Q: The target is a metallopeptidase family protein from a Verrucomicrobiota bacterium.

Target sequence: MKTDLHRLAAESVRHIRSRLPAELRSASEPVVTLYQDVPDPAVLQQGFEPDLLGLFEGASRMEADPISSDSPPRIILYLENLWNLAGGDPKIFAEEVRTTYLHELGHFLGFDEDDLMMRNLD

Starting minibinder: MRELRRKLSIQAEFIAAIDDPGIKSHFLEMFAKRLAELGITDEESERLIAGFSPETREEFRAYYRGFQELERRR

Backbone model:
């Protein structure tokens, strides 16, 4: 079951990335995608909700120095939370993965939610 | 300067590539706010959004004019 969710999510992310314009795909190439079941305790201690769908960690493209980064930028997708949101429907799951991935990718690209709507879109 | 324009162009391309109207609107609002804060001219903003659908361009303009007004009051 968990292996199937990882494969479905990875396929969805690969599909999304293949549809990105070439310059955007190249610009986001450094971003690592990670797959977890649910947020770990360290993330919860930062104040995130247990049903969090995704998280961007690391320096955004606007802030990043490509040479000096010790931790690569990363998007974490929380697959059990996404599956629960999708009600066990694989098509809806793929759609929720797409939505969440694009939202977190926006953070890497320098869209700053701190000024507008912190944590409100998820 | 060239780096800023390139970053803004990439952000515009990202918005244009979004199919979901809610996600698109969310990033569009943030983009409009950022351009107003930077003092981007109306002419330059129109060049950045030239690739948007007519509906998305109108939505951008509504956000952008609102944020421009707020910047003038500062």
């Amino acid at each position: 079951m968990k292996t199937d969710l990882h494969r479905l999510a990875a396929e969805s992310v690969r599909h999304i990335r293949s549809r990105l314009p070439a310059e955007l795909r190249s610009a986001s190439e450094p971003v690592v995608t990670l797959y977890q079941d649910v947020p770990d305790p360290a993330v919860l201690q930062q104040g995130f909700e247990p049903d969090l769908l995704g998280l961007f960690e690391g320096a955004s493209r606007m802030e990043a120095d490509p040479i000096s980064s010790d931790s690569p930028p990363r998007i974490i997708l929380y697959l059990e939370n996404l599956w629960n949101l999708a009600g066990g429907d694989p098509k809806i799951f793929a759609e929720e993965v797409r939505t969440t991935y694009l939202h977190e990718l926006g953070h890497f690209l320098g869209f700053d939610e701190d000024d507008l709507m912190m944590r409100n879109l998820d | 300067m060239r780096e800023l324009r390139r970053k803004l162009s990439i952000q515009a391309e990202f918005i244009a590539a979004i199919d979901d109207p809610g996600i698109k609107s969310h990033f569009l609002e943030m983009f409009a706010k950022r351009l107003a804060e930077l003092g981007i001219t109306d002419e330059e903003s129109e060049r950045l959004i030239a690739g948007f659908s007519p509906e998305t361009r109108e939505e951008f303009r509504a956000y952008y004019r609102g944020f421009q007004e707020l910047e003038r009051r500062r």

A: None of these binders has been made or tested, so every structure and outcome here is a prediction.

Q: The first design is R6Q/Q11V/M30K. Binder R6 sits near the target's like-charged R61, Q11 hydrogen-bonds to the backbone of target L109, and both Q11 and M30 rest against target F111. How does it fare?

A: It ranks lower than the start, which remains the incumbent. With no reliable pose, the cause is uncertain, but valine cannot make that side-chain hydrogen bond, and lysine may put a charge beside an aromatic ring.

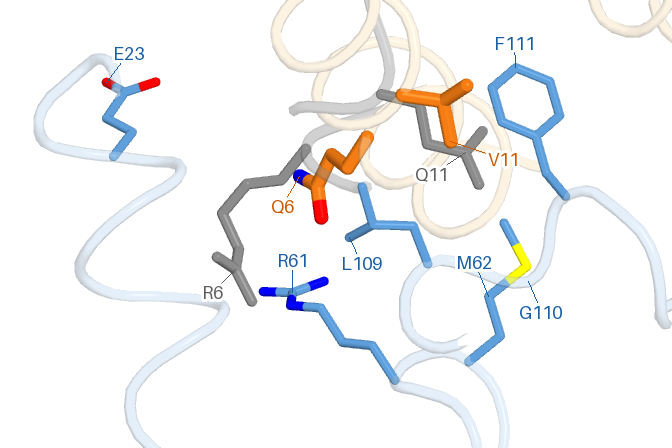
Q11V and R6Q with target R61, L109 and F111; old side chains are gray, new ones orange and target residues blue. Dashes in these pictures mark polar contacts in a single prediction; the text follows the consensus of the predictions, so the two can differ.

Q: What about F27W/M30Q in the binder's second helix? F27 lies against target H103, G106 and F111, and M30 against F111.

A: Predicted affinity is lower, and the binder's placement is uncertain. Tryptophan may be too large for the space over G106, though the two mutations cannot be separated.

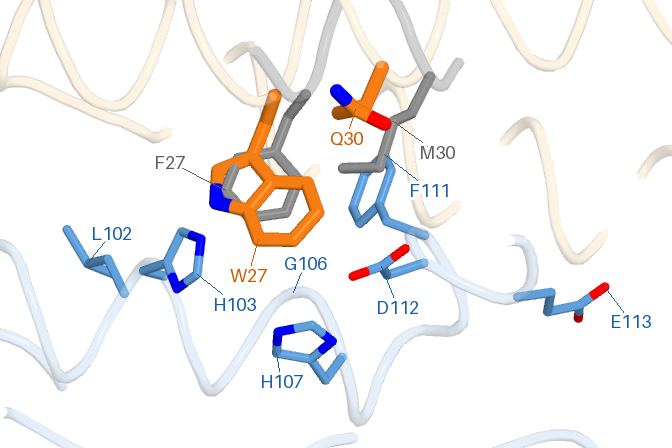
F27W and M30Q with target H103, G106 and F111.

Q: Next is F14W/I23V/F27A. F14, in the first helix, nestles among target L24, L102, L105, G106, L109 and F111. I23 touches target T99, and F27 covers H103, G106 and F111.

A: This also ranks lower, without a dependable pose. Tryptophan could crowd the hydrophobic pocket, while valine and alanine leave less surface to bury.

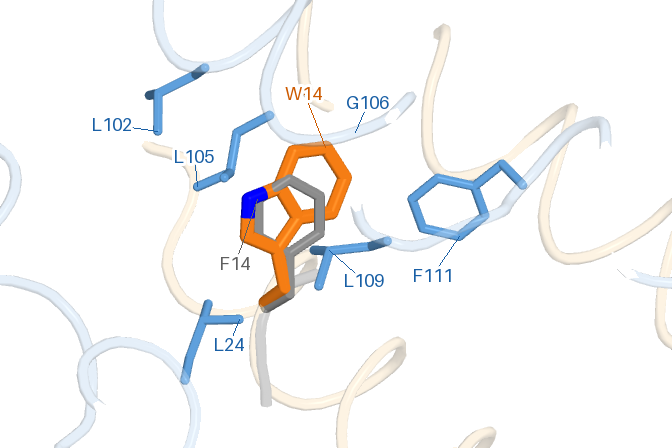
F14W with target L24, L102, L109 and F111.

Q: E13Q changes a first-helix glutamate that sits close to the target's E23. What happens?

A: Predicted affinity is higher, making this the incumbent. The pose shifts, and Q13 hydrogen-bonds to target E23. The amide probably helps by turning repulsion between negative charges into an attraction, at much the same size.

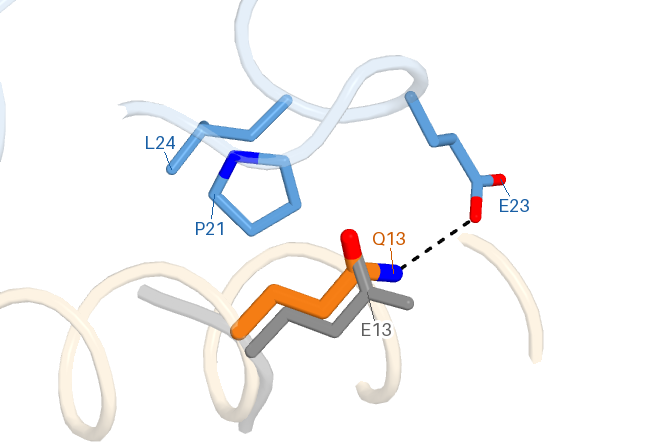
E13Q with target P21, E23 and L24.

Q: And Q11M/I23L on top of that? Q11 has its hydrogen bond to the target's L109 backbone and its contact with F111, while I23 touches target T99.

A: It ranks higher, and both mutations carry forward. M11 loses the hydrogen bond but stays against F111, and L23 meets target L102 and H103. Binder K7 also gains target R61, and I10 gains L24. Better nonpolar packing may outweigh the lost bond, but neither mutation can take the credit alone.

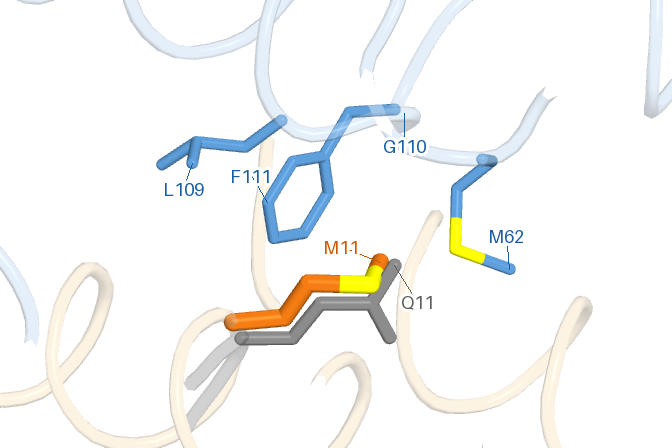
Q11M with target M62, L109 and F111.

Q: H26N alters a second-helix residue with no lasting target contact. Does it matter?

A: The ranking is essentially unchanged, so the incumbent stays. N26 only grazes target R119, and binder F27 picks up target L116, with no evident benefit.

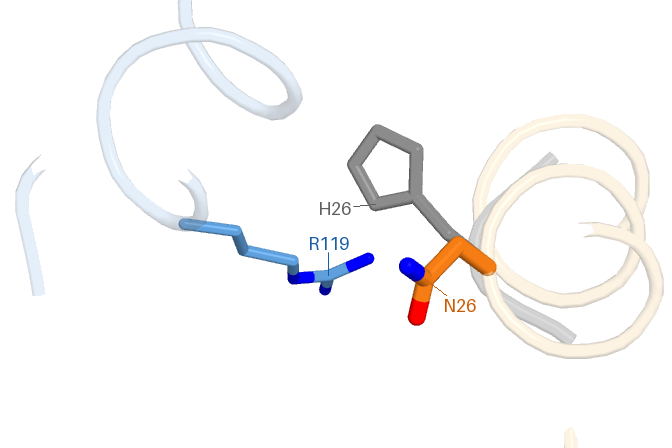
H26N with target R119.

Q: How about I15E/K33R? I15, in the first helix, leans on target F111, while K33, in the second, has no regular partner on the target.

A: Predicted affinity is far lower. Neither new residue holds a contact. The likelier cause is E15, which trades a hydrophobic contact with F111 for a carboxylate that prefers water, whereas K33R preserves the charge.

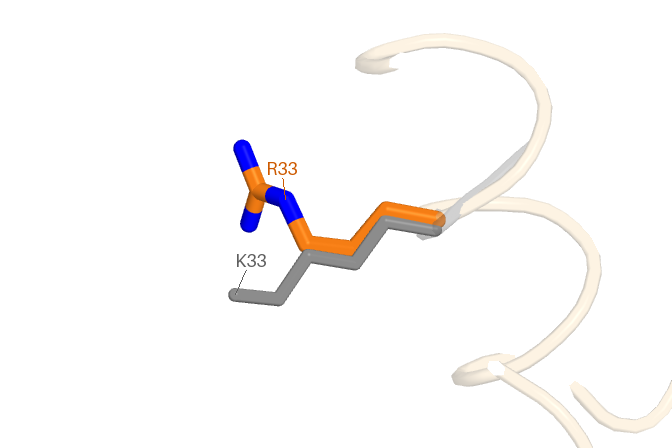
K33R with the old binder overlaid on the new pose, and no target residue near enough to draw.

Q: Now R6Y/F14Y. R6 only brushes target E23, and F14 fills the pocket around target L24, L102 and L109.

A: It ranks much lower. Y6 skims target E23 and R61, while Y14 keeps the pocket contacts and adds a hydrogen bond to the L102 backbone. That bond may not repay the cost of burying a hydroxyl among leucines, though R6Y could contribute too.

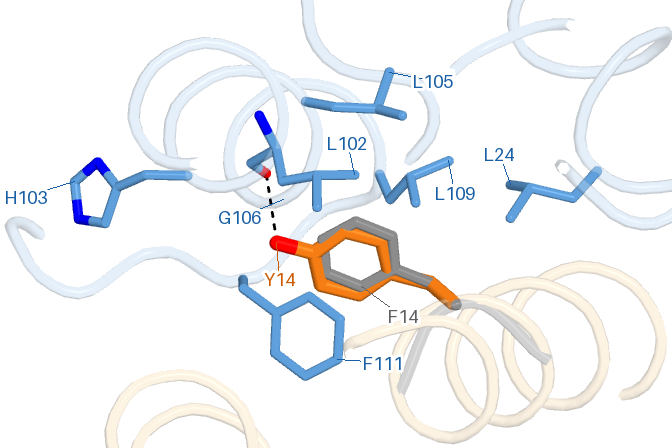
F14Y with target L24, L102, L105 and L109.

Q: In M11N/F27H, both old residues touch target F111, and F27 also meets H103 and G106. What is the result?

A: A large drop in predicted affinity, with no trustworthy pose. Both replacements are smaller and more polar, so they probably cover this nonpolar surface poorly.

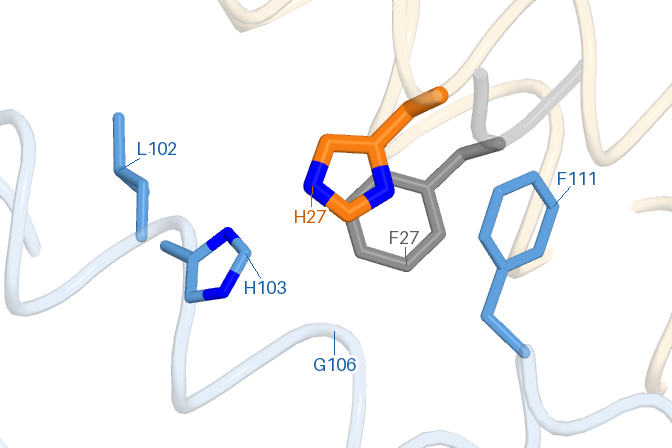
F27H with target H103, G106 and F111.

Q: Take F14L/E29R/K33R. F14 occupies the target's leucine-lined pocket, while E29 and K33 make no consistent target contact.

A: This ranks higher and becomes the incumbent. L14 keeps the pocket contacts except G106. Binder I10 gains target L109, Q13 gains P21 and a hydrogen bond to the L24 backbone, and K7 lets go of R61. Leucine may let the first helix settle more snugly. The arginines have no stable partners here, but added positive charge could suit the target's acidic surface, so the credit stays with the set.

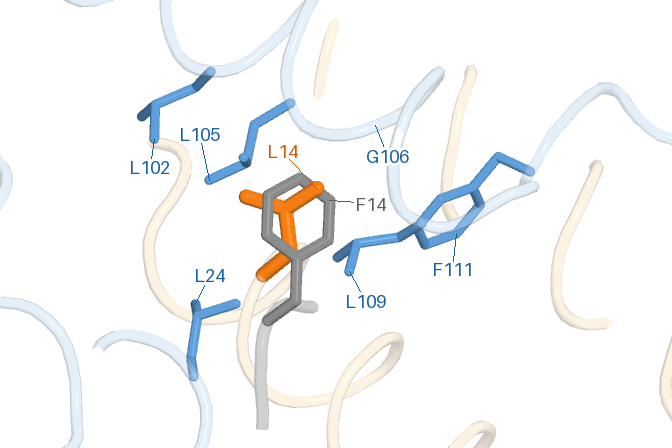
F14L with target L24, L102, L105, L109 and F111.

Q: What of M11Q/Q13G/E37R? M11 touches target F111, Q13 lies against target P21 and L24 with hydrogen bonds to E23 and the L24 backbone, and E37 has no settled contact.

A: Predicted affinity is much lower, and the pose moves. Q11 regains its bond to the target's L109 backbone and R37 reaches target L121, but G13 hardly meets P21 and L24. Losing the Q13 side chain plausibly costs most, and glycine also tends to loosen a helix.

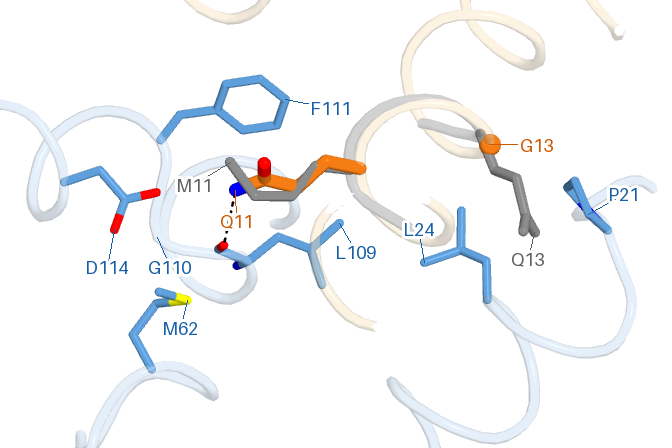
M11Q and Q13G with target P21, L24, L109 and F111.

Q: L4I changes a residue near the binder's N-terminus that just grazes target D122. Any effect?

A: It ranks about level, and L4 is kept. I4 has no persistent contact, so this position seems peripheral.

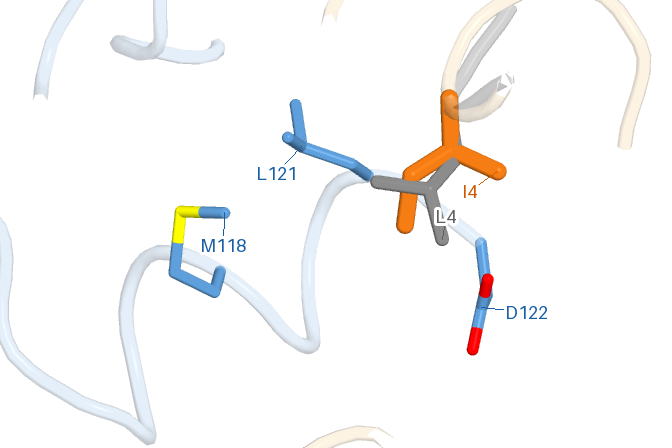
L4I with target M118, L121 and D122.

Q: Then L23I/S25Y, both in the second helix. L23 contacts target T99 and H103, while S25 has no regular contact.

A: It ranks far lower. The pose shifts, putting I23 against target I16, R19, L20 and L102, and Y25 finds no partner. Binder M11 and I18 gain contacts, but I10 loses target L24, A27 and L109. Isoleucine branches closer to the backbone and may seat the helix differently, although the tyrosine's part is unknown.

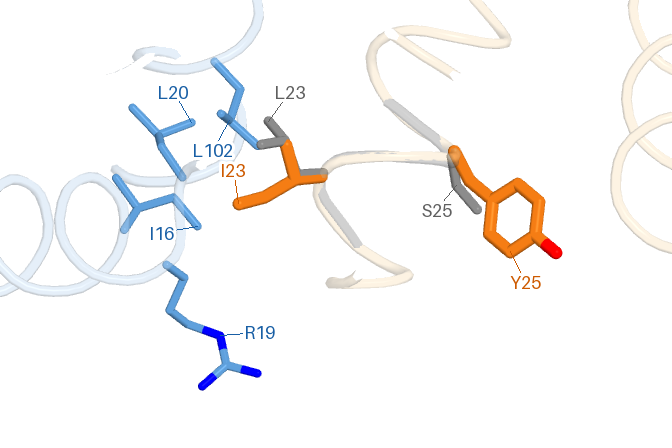
L23I and S25Y with target I16, R19, L20 and L102, the old binder overlaid on the new pose.

Q: How does E3N/F27L/L38H do? Of the old residues, only F27 holds the target, at H103, G106 and F111.

A: Predicted affinity is lower. L27 retains only F111, N3 has no stable partner, and H38 touches target D115. Leucine probably cannot span the surface that the flat phenyl ring covers.

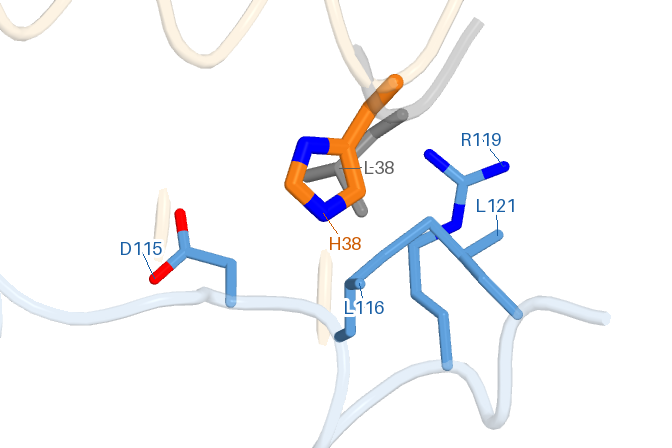
L38H with target D115, L116, R119 and L121.

Q: Consider M1H/H26N/M30Q. M1 brushes target D122, H26 has no lasting contact, and M30 lies against target F111 and D112.

A: It ranks higher and takes over as the incumbent. The pose shifts, and binder F31 leaves target F111. Q30 keeps methionine's contacts and adds a hydrogen bond to the D112 backbone, N26 skims target D112, E113 and D115, and H1 holds no contact.

Glutamine seems suited to this boundary between an aromatic ring and a polar loop. Since H26N alone made little difference earlier, M30Q is the likeliest contributor, which would point to tryptophan as the problem in F27W/M30Q. Neither inference is tested in isolation.

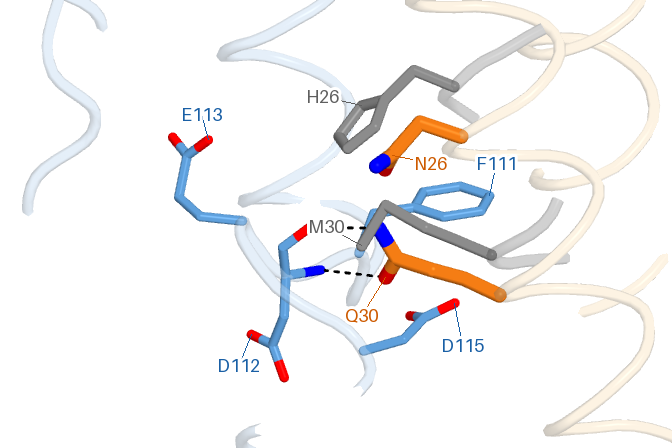
M30Q and H26N with target F111, D112, E113 and D115.

Q: What about Q30D/R33L/R34P? Q30 touches target F111 and bonds to the D112 backbone. R33 now forms a salt bridge and a backbone hydrogen bond with target D115, near the like-charged R119, and R34 bonds to the target's G110 backbone.

A: Predicted affinity falls steeply, and no pose is reliable. Aspartate would bring negative charge to an acidic loop, leucine cannot form the salt bridge, and proline disrupts helices. Any of these could be responsible.

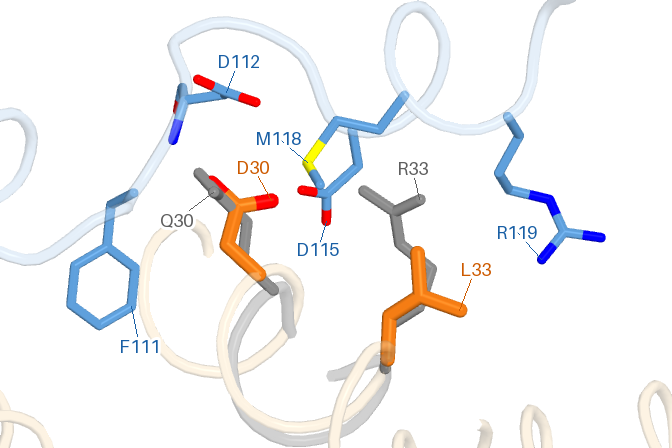
Q30D and R33L with target F111, D112 and D115, the variant overlaid on the earlier design's pose.

Q: L14V/F27M changes L14, which sits among target L24, L102, L105, L109 and F111, and F27, which covers H103, G106 and F111. How does it rank?

A: Far lower, with the binding mode unresolved. Valine is probably too short for the pocket, and flexible methionine may be a poor substitute for a rigid ring.

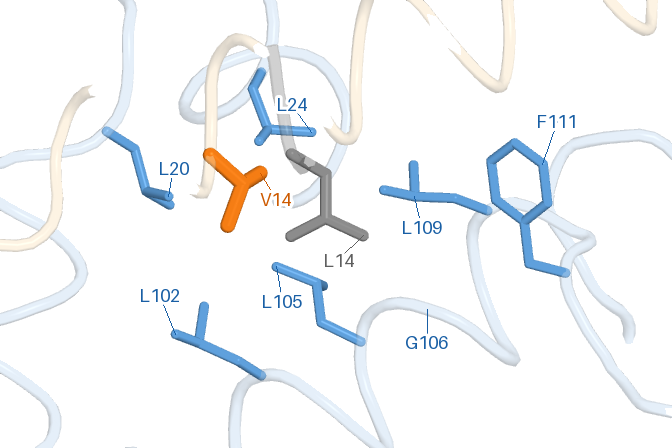
L14V with target L24, L102, L105 and L109.

Q: And L14A/A17G? L14 fills that same pocket, and the backbone of A17 hydrogen-bonds to target R98.

A: Predicted affinity is again far lower, and the pose is uncertain. Alanine would leave the pocket largely empty, while glycine may fray the end of the first helix.

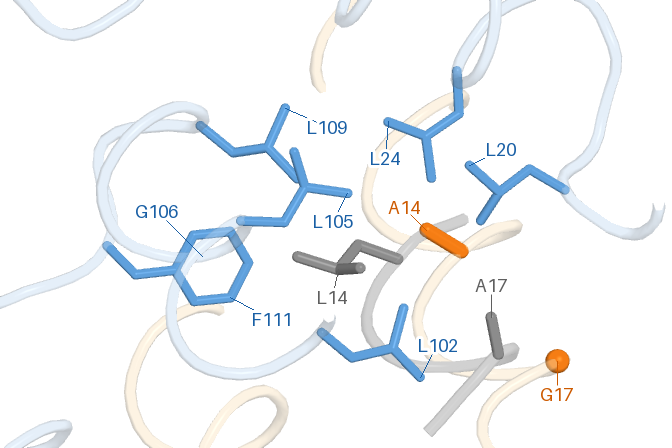
L14A and A17G with target L24, L102, L105 and L109.

Q: What does L14M do by itself, given leucine's contacts with target L24, L102, L105, L109 and F111?

A: It ranks much lower. M14 touches the same residues, binder L23 gains target L102, and A17 loses its bond to target R98. These changes hardly explain so large a drop. Leucine's branched shape may simply fit better than a flexible, unbranched chain.

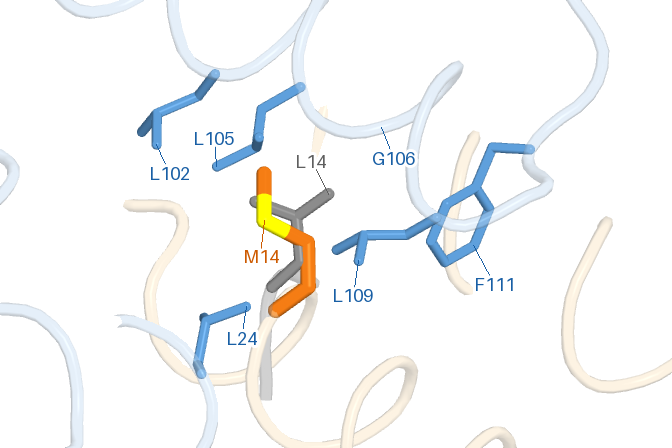
L14M with target L24, L102, L105, L109 and F111.

Q: Which design is best overall?

A: The incumbent from M1H/H26N/M30Q, which in full is M1H/Q11M/E13Q/F14L/I23L/H26N/E29R/M30Q/K33R. It ranks far higher than the start, and its interface is predicted with confidence.

Final sequence: HRELRRKLSIMAQLIAAIDDPGLKSNFLRQFARRLAELGITDEESERLIAGFSPETREEFRAYYRGFQELERRR

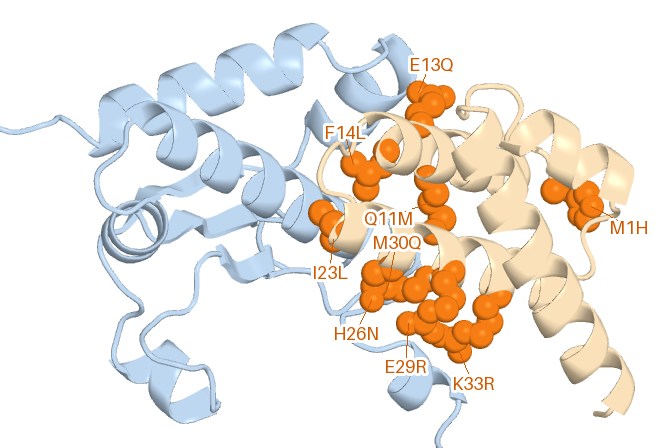
The final complex, with the target pale blue, the binder pale orange and side chains that differ from the start as orange spheres.

Q: What does this target want from a binder?

A: The predictions favor a closely fitted hydrophobic center. At binder position 14, in the pocket of target L24, L102, L105, L109 and F111, leucine appears best and phenylalanine workable. Around it, I10 meets target L24, A27 and L109, M11 and I15 rest on F111, L23 touches H103, and F27 spans H103, G106 and F111.

At the rim, they favor polar side chains matched to the target's acidic residues and exposed backbone. The clearest case is neutral Q13 beside target E23. With less direct support, Q30 bonds to target D112, R33 pairs with D115 and R34 bonds to G110. Between the helices, binder D19 forms a salt bridge with target R98, though it is never varied.

The predictions argue against larger, more polar, shorter or unbranched side chains at 14, replacing F27, negative charge at 13, 15 or 30, and glycine or proline in the contacting helices. Most of these warnings come from combined mutations, and only E13Q and L14M tie a clear change in predicted affinity to a single residue.